# Nanobody design against nucleoid-associated protein CMJ51_06285

The target is nucleoid-associated protein CMJ51_06285 from Planctomycetota, possibly a single domain of it.

Target sequence: MFDALKGMAGLGGLMKDLPKIKERLERAKAELAEMTVEAEVGGGAVKAIADGTMRIRAVHIDPAMMSVLVADGEGQDRAMAEDLVASAVNAALTRAQDMIGAHLQEAAGELGIPLPPGGLPGLI

Starting nanobody, numbered sequentially rather than by an antibody scheme: DVQLVESGGGLVHPGGSLRLSCAASGRTDSINTMGWFRQAPGKDREFVAAITLSDGTKYYADSVQGRFTISRDNDKNSVYLQMNSLKPEDTAVYYCAARVGDRFSNKPEKYDYWGRGTQVTVSS

Structure prediction before any mutation:
Amino acid sequence: MFDALKGMAGLGGLMKDLPKIKERLERAKAELAEMTVEAEVGGGAVKAIADGTMRIRAVHIDPAMMSVLVADGEGQDRAMAEDLVASAVNAALTRAQDMIGAHLQEAAGELGIPLPPGGLPGLI
Amino acid sequence: DVQLVESGGGLVHPGGSLRLSCAASGRTDSINTMGWFRQAPGKDREFVAAITLSDGTKYYADSVQGRFTISRDNDKNSVYLQMNSLKPEDTAVYYCAARVGDRFSNKPEKYDYWGRGTQVTVSS
């Protein structure tokens, strides 16, 4: 079976493909900045939103939960609320990492490049 | 052997709201992600929102984050898109899509099943 890569070698060499590869991967990174993911914890008591550049865009706390927090001077209830906030943020960031990895894998697949899980050093 | 049927499109003034529905039927037990894409005249089909059915993770394009909400009905293979604060640039045909794979994607070519689309028009 004729290898498609061998057929392309007659078209002026493989070095011509490097600018296209770089451009597509740069576009993939730019696309990630326009994507968000959210995570909720505590049955929706806290929601965090992260983007494809690993920044937290927002944290939303349910008004009923906020009422408990404002009324509480006790360490146990405050510590639980703080734990829920941290959990939401960490969950959103974990989901953002998964989204970034999947997006870069798809970009590499479009170029015919096998990309290991976690991406290529210097491109993530 | 999977059919997706959208409903809920229409004409609305800027600032208004619409709720889109998508019902899935047939062999739906392998579907892990459902979502919405849109296509304005003369433009490419673009990602709007998706939900992973296994864990409920919600993904949004940055342009709709905070205005649109994707949700699902646990008793049905249905997803919904609540569209608030609609703008003229939201005018498009909205397509429901479903993906068998377990990873999120914002690329139309990665989705296995498509609905016929429903028109949303936001006009003064």
């Amino acid at each position: 079976m004729f290898d498609a890569l061998k057929g392309m070698a007659g078209l002026g060499g493989l070095m011509k493909d490097l600018p296209k590869i770089k451009e597509r991967l740069e576009r993939a990174k730019a696309e990630l900045a326009e994507m968000t993911v959210e995570a909720e914890v505590g049955g929706g008591a806290v929601k965090a939103i992260a983007d494809g550049t690993m920044r937290i865009r927002a944290v939303h706390i349910d008004p009923a939960m906020m009422s408990v927090l404002v009324a509480d001077g006790e360490g146990q209830d405050r510590a639980m609320a703080e734990d829920l906030v941290a959990s939401a943020v960490n969950a959103a960031l974990t989901r953002a990492q998964d989204m970034i990895g999947a997006h870069l894998q798809e970009a590499a697949g479009e170029l015919g490049i096998p990309l290991p899980p976690g991406g290529l050093p210097g491109l993530i | 052997d999977v059919q997706l049927v959208e409903s809920g499109g229409g004409l609305v003034h800027p600032g208004g709201s619409l709720r889109l529905s998508c019902a899935a039927s047939g062999r739906t037990d392998s579907i892990n992600t459902m979502g919405w894409f849109r296509q304005a005249p003369g433009k490419d089909r673009e990602f709007v929102a998706a939900i992973t059915l296994s864990d409920g993770t919600k993904y949004y394009a940055d342009s709709v984050q905070g205005r649109f909400t994707i949700s699902r009905d646990n008793d049905k293979n249905s997803v919904y898109l609540q569209m608030n604060s609609l703008k003229p640039e939201d005018t498009a045909v909205y397509y429901c899509a479903a993906r068998v794979g377990d990873r999120f994607s914002n690329k139309p070519e990665k989705y296995d099943y498509w609905g016929r689309g429903t028109q949303v028009t936001v006009s003064s």

Every structure here is a prediction, and every effect on binding is computed from those structures rather than measured.

## Round 1: K107G

K107G removes a long, positive side chain from the binder's CDR3. The starting design has no reliable pose, so K107 has no known partner. The variant scores about level with the start and is just as uncertain in its placement. The starting sequence remains the working design.

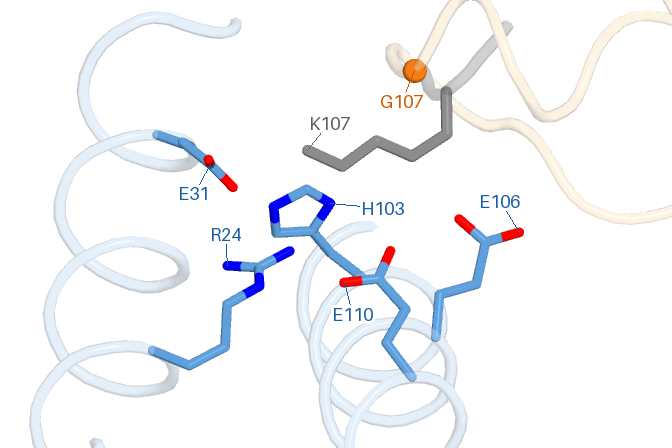
K107G with target R24, E31, H103, E106 and E110, showing the old side chain in gray, the new in orange and target residues in blue. Here and below, any dashes link polar atoms that lie close in one sampled model; the description keeps to bonds found in a majority of the models.

## Round 2: T57P

In CDR2, T57 becomes proline, again with no known contacts to lose. The edit is predicted to be harmful and is dropped. No dependable pose emerges, though proline's rigid ring and missing backbone NH may suit this stretch poorly.

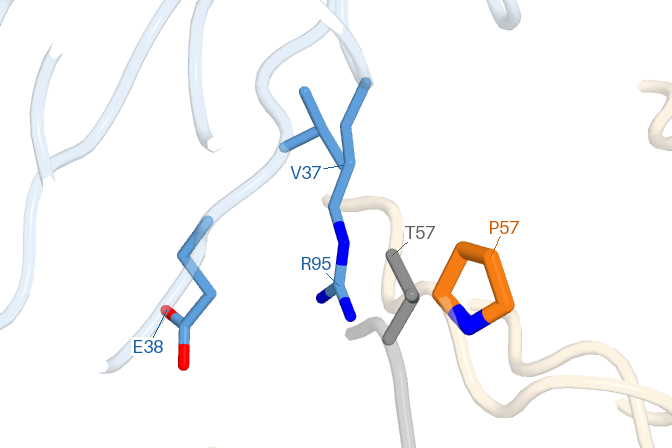
T57P near target V37, E38 and R95.

## Round 3: Y59F and S105A

Each edit removes a hydroxyl, from Y59 in CDR2 and S105 in CDR3. Neither residue has an established partner. The pair scores below the working design and is set aside. The complex is still unresolved, and the loss cannot be assigned to either edit.

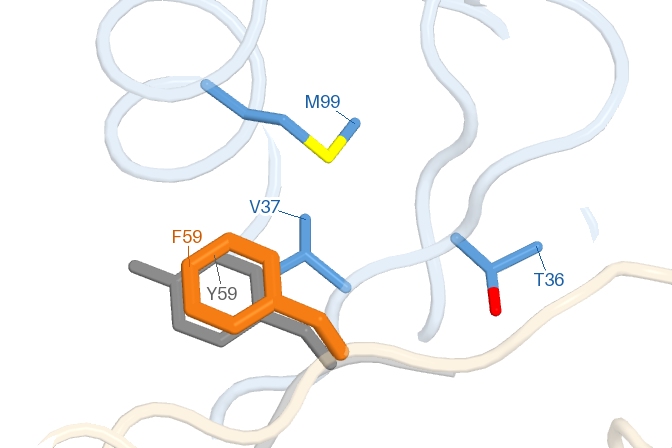
Y59F near target T36, V37 and M99.

## Round 4: K58Y

K58Y trades a flexible, charged CDR2 side chain, whose contacts are unknown, for an aromatic ring. The prediction is that this does harm, so lysine stays. Without a trustworthy pose, no contact accounts for the result.

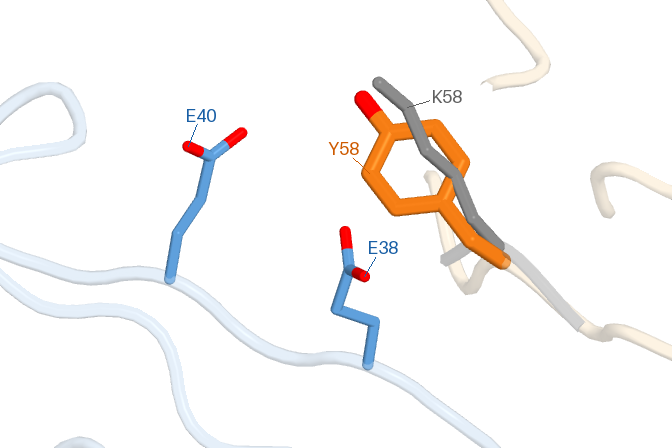
K58Y near target E38 and E40.

## Round 5: S105E

CDR3 residue S105, still without a defined partner, becomes a longer, negative glutamate. This variant scores below the working design and is discarded. Its placement is uncertain too, although added negative charge may be a poor match for a glutamate-rich target.

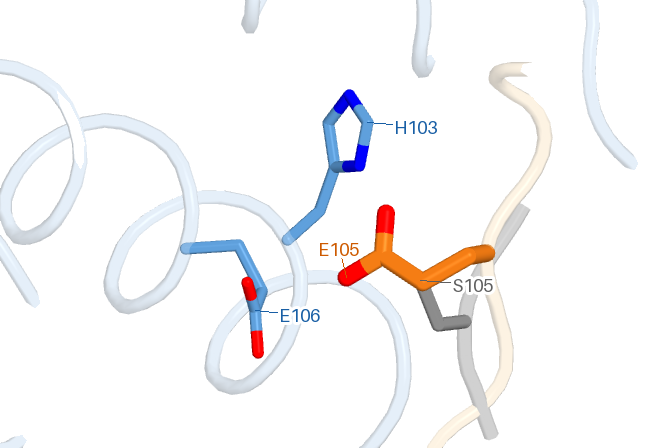
S105E near target H103 and E106.

## Round 6: E109K and K110S

Two neighbouring CDR3 residues with no known contacts change together: E109 reverses its charge and K110 becomes a small, neutral serine. The pair is predicted to be helpful, and both edits enter the working design.

The nanobody now has a credible pose. Its K109 lies against target E110 and forms a salt bridge with it, while its S110 hydrogen-bonds to target E106. A positive charge and a hydroxyl plausibly complement this acidic patch, but neither edit is tested alone.

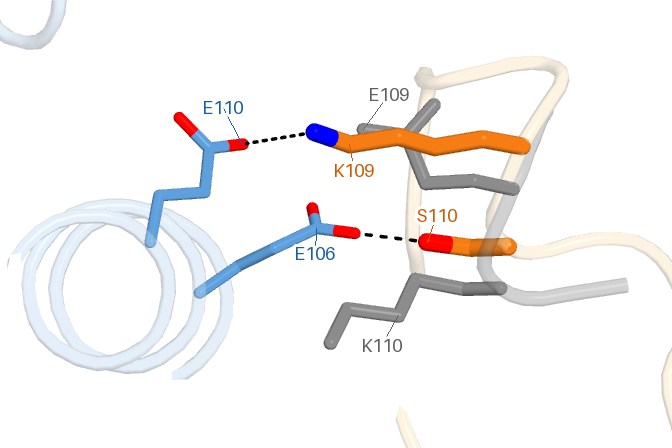
E109K and K110S with target E106 and E110.

## Round 7: T57W and K58Y

Two aromatic residues go into CDR2. Binder T57 rests against target R95 and hydrogen-bonds to it, and binder K58 shares a main-chain hydrogen bond with target E38. The variant scores far below the working design and is not kept.

The pose becomes unreliable. Tryptophan may be too bulky for the space beside target R95, and it lacks threonine's hydroxyl. However, K58Y is unfavorable by itself in round 4, so either edit or both could be responsible.

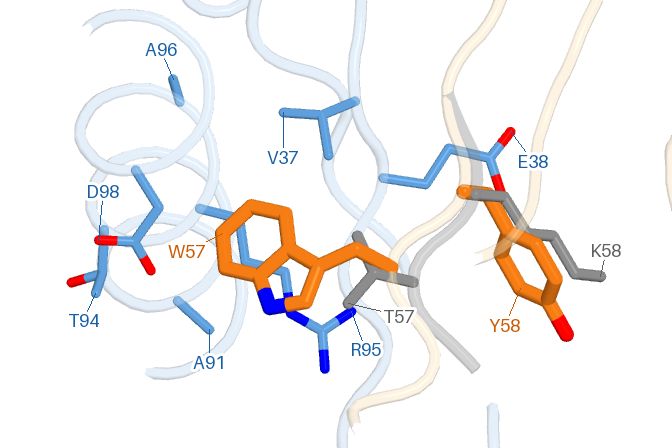
T57W and K58Y, laid onto the earlier design's pose, near target V37, E38, T94, R95 and D98.

## Round 8: S105K

Binder S105 now hydrogen-bonds to target E106, and S105K offers that glutamate a positive partner. The edit is predicted to be very harmful, and serine is retained.

The variant cannot be placed with confidence. Since glutamate also fares poorly here, the likelier requirement is a short side chain, whatever the appeal of an opposite charge.

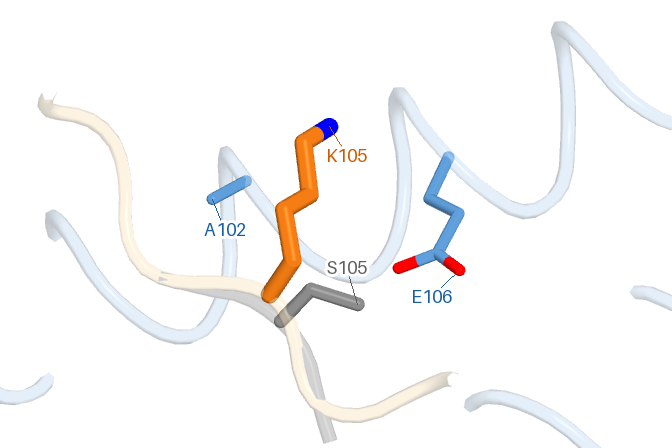
S105K near target A102 and E106.

## Round 9: F104V and K109R

In CDR3, F104 sits against target M35 and M99, and K109 makes the salt bridge to target E110. One edit shrinks the hydrophobic side chain, and the other keeps the charge but changes its shape. Together they score well below the working design and are dropped.

No convincing pose remains. Valine may be too short to reach the methionines, or arginine may fit differently from lysine; this round cannot separate the two.

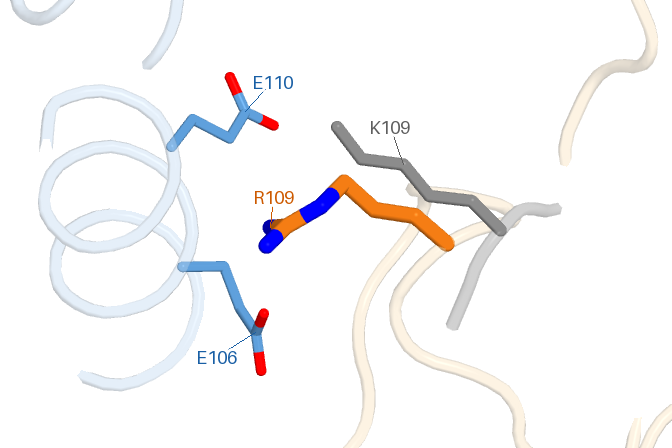
K109R near target E106 and E110.

## Round 10: K58I

K58I puts a branched hydrophobic residue at the CDR2 position whose backbone bonds to target E38. A large drop in predicted binding follows, so the working design is unchanged.

The pose is lost, which the contacts do not explain, since isoleucine could make the same backbone bond. Tyrosine and isoleucine both remove a positive charge near target E38, so that charge may matter.

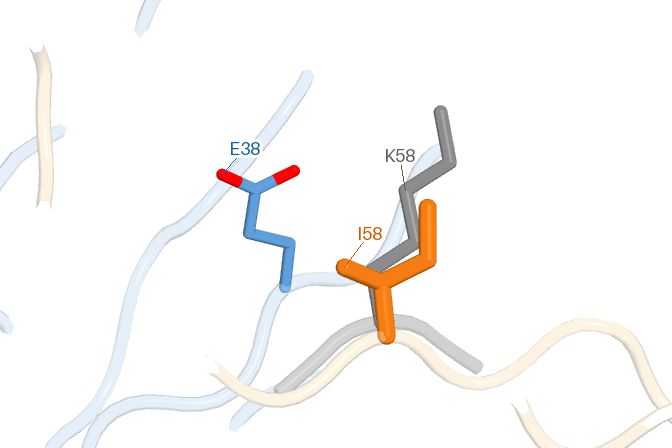
K58I near target E38.

## Round 11: N106W

Binder N106, in CDR3, touches target M35. With tryptophan in its place, the variant scores far above the working design, and the edit is carried forward.

Binder W106 spreads across target E31, M35 and H103 and hydrogen-bonds to the histidine, while binder F104 gives up its contact with M35. The broad indole ring probably covers this partly nonpolar surface much more fully than asparagine can.

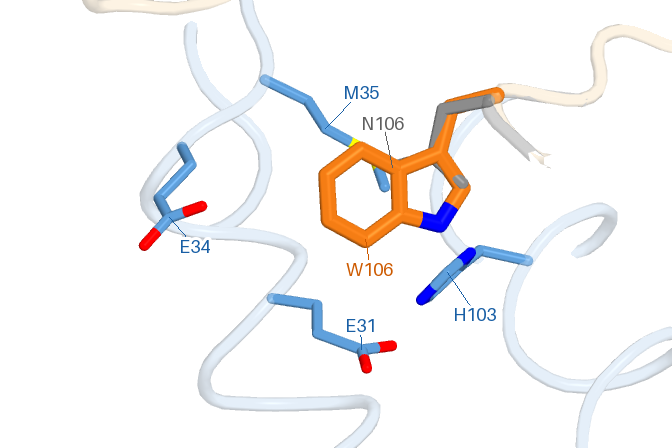
N106W with target E31, E34, M35 and H103.

## Round 12: D55Q

D55 in CDR2 only grazes target R95. Glutamine lengthens the side chain and removes its charge. The change is predicted to be strongly harmful and is left out.

The model no longer settles on a pose, a bigger effect than so slight a contact suggests. Aspartate may help shape the CDR2 turn or attract the arginine from a distance.

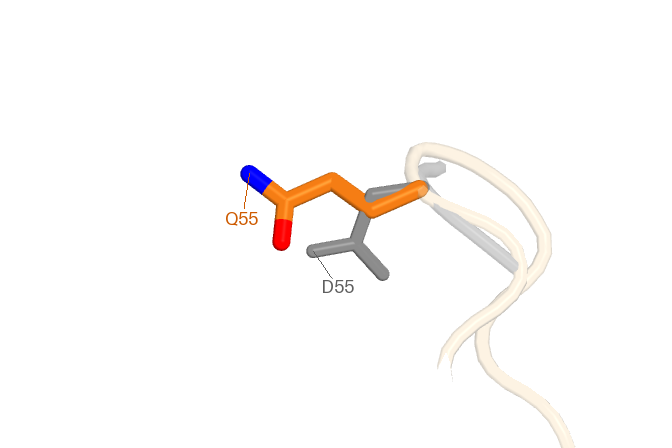
D55Q, with no target residue close enough to be drawn.

## Round 13: W106P

Proline replaces binder W106, which covers target E31, M35 and H103 and hydrogen-bonds to the last of these. The result scores far below the working design, so tryptophan stays.

Binder P106 still touches target M35 and H103, but the E31 contact and the hydrogen bond are gone. Binder K107 also stops resting on target E106. The small ring likely buries less surface and may distort the loop.

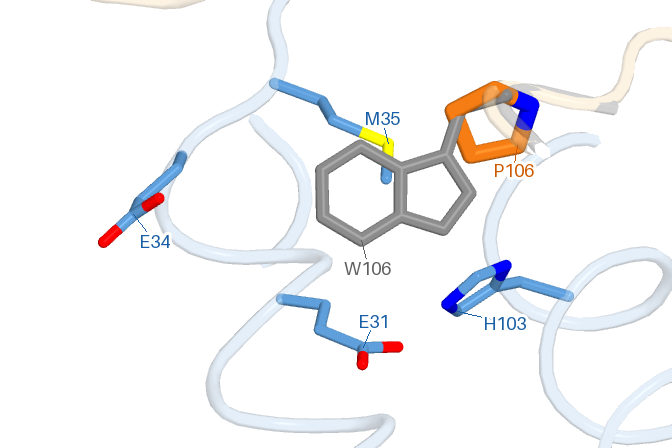
W106P with target E31, E34, M35 and H103.

## Round 14: W106Y

W106Y keeps an aromatic ring at the position that faces target E31, M35 and H103. It is predicted to be very harmful and is not adopted.

Tyrosine touches the same three residues and hydrogen-bonds to target R24 and E31 instead of H103. The contacts alone do not explain so large a loss. With asparagine, proline and tyrosine all well behind, the size and shape of the indole seem to be what counts.

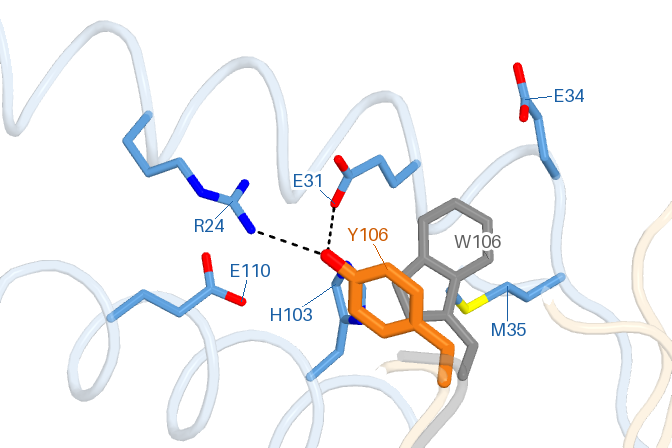
W106Y with target R24, E31, M35 and H103.

## Round 15: K107G

K107G is tried again, now alongside K109, S110 and W106. Binder K107 forms a salt bridge with target E31 and leans on target E106, but it also sits near the positive target R24. This time the edit scores above the working design and is kept.

Glycine makes no lasting contact itself. Elsewhere, binder Q65 gains a hydrogen bond to target E38, binder R99 forms a salt bridge with target E106, and binder F104 returns to target M35. Relief of charge repulsion and a more flexible loop may let these neighbours settle. The contrast with round 1 suggests that the benefit depends on the other CDR3 edits.

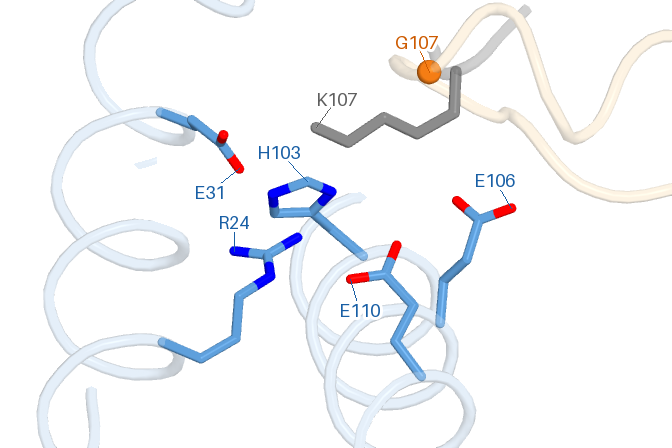
K107G with target R24, E31, H103, E106 and E110.

## The resulting design

The best design carries N106W, K107G, E109K and K110S. It scores far above the start and has a confidently predicted interface.

Final sequence: DVQLVESGGGLVHPGGSLRLSCAASGRTDSINTMGWFRQAPGKDREFVAAITLSDGTKYYADSVQGRFTISRDNDKNSVYLQMNSLKPEDTAVYYCAARVGDRFSWGPKSYDYWGRGTQVTVSS

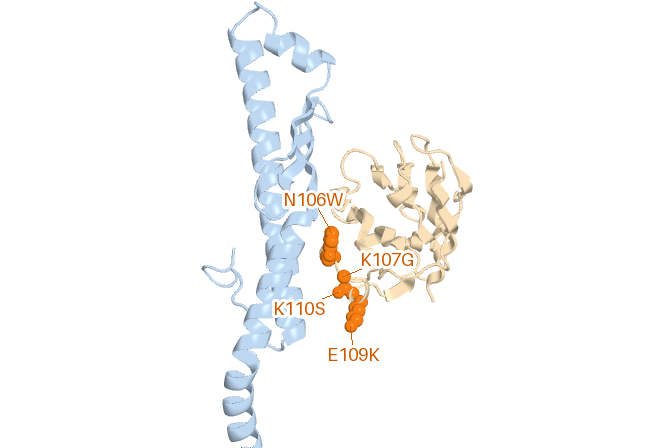
The whole final complex, with the target in pale blue, the binder in pale orange and side chains that differ from the start as orange spheres.

## What this target wants from a binder

The predictions favor large hydrophobic side chains over the patch formed by target M35, V37, M99 and H103. In the final model, binder W106 covers target E34, M35 and H103, binder F104 meets M35 and M99, and binder Y59 meets V37 and M99. Tryptophan at binder position 106 has the strongest support.

The target's strand is held largely through the backbone, with binder K58 bonding to target E38 and binder Y60 to target T36. In the framework, binder D62 adds a backbone bond to target E34 and a salt bridge to target R57, while binder Q65 contacts target T36, E38 and I49. Binder positions 60, 62 and 65 are never varied, so their side-chain preferences are untested.

The helical face suits polar partners. Target E106 is met by binder S105, S110 and R99, target Q105 by binder R103, and target R95 by binder T57. Binder K109 arrives in a helpful pair, though its salt bridge is absent from the final model.

On the binder, the predictions favor glycine over lysine at 107 once the other CDR3 edits are present, and they favor keeping D55, T57 and K58. They argue against long charged side chains at 105, smaller rings at 106, proline at 57, and tyrosine or isoleucine at 58.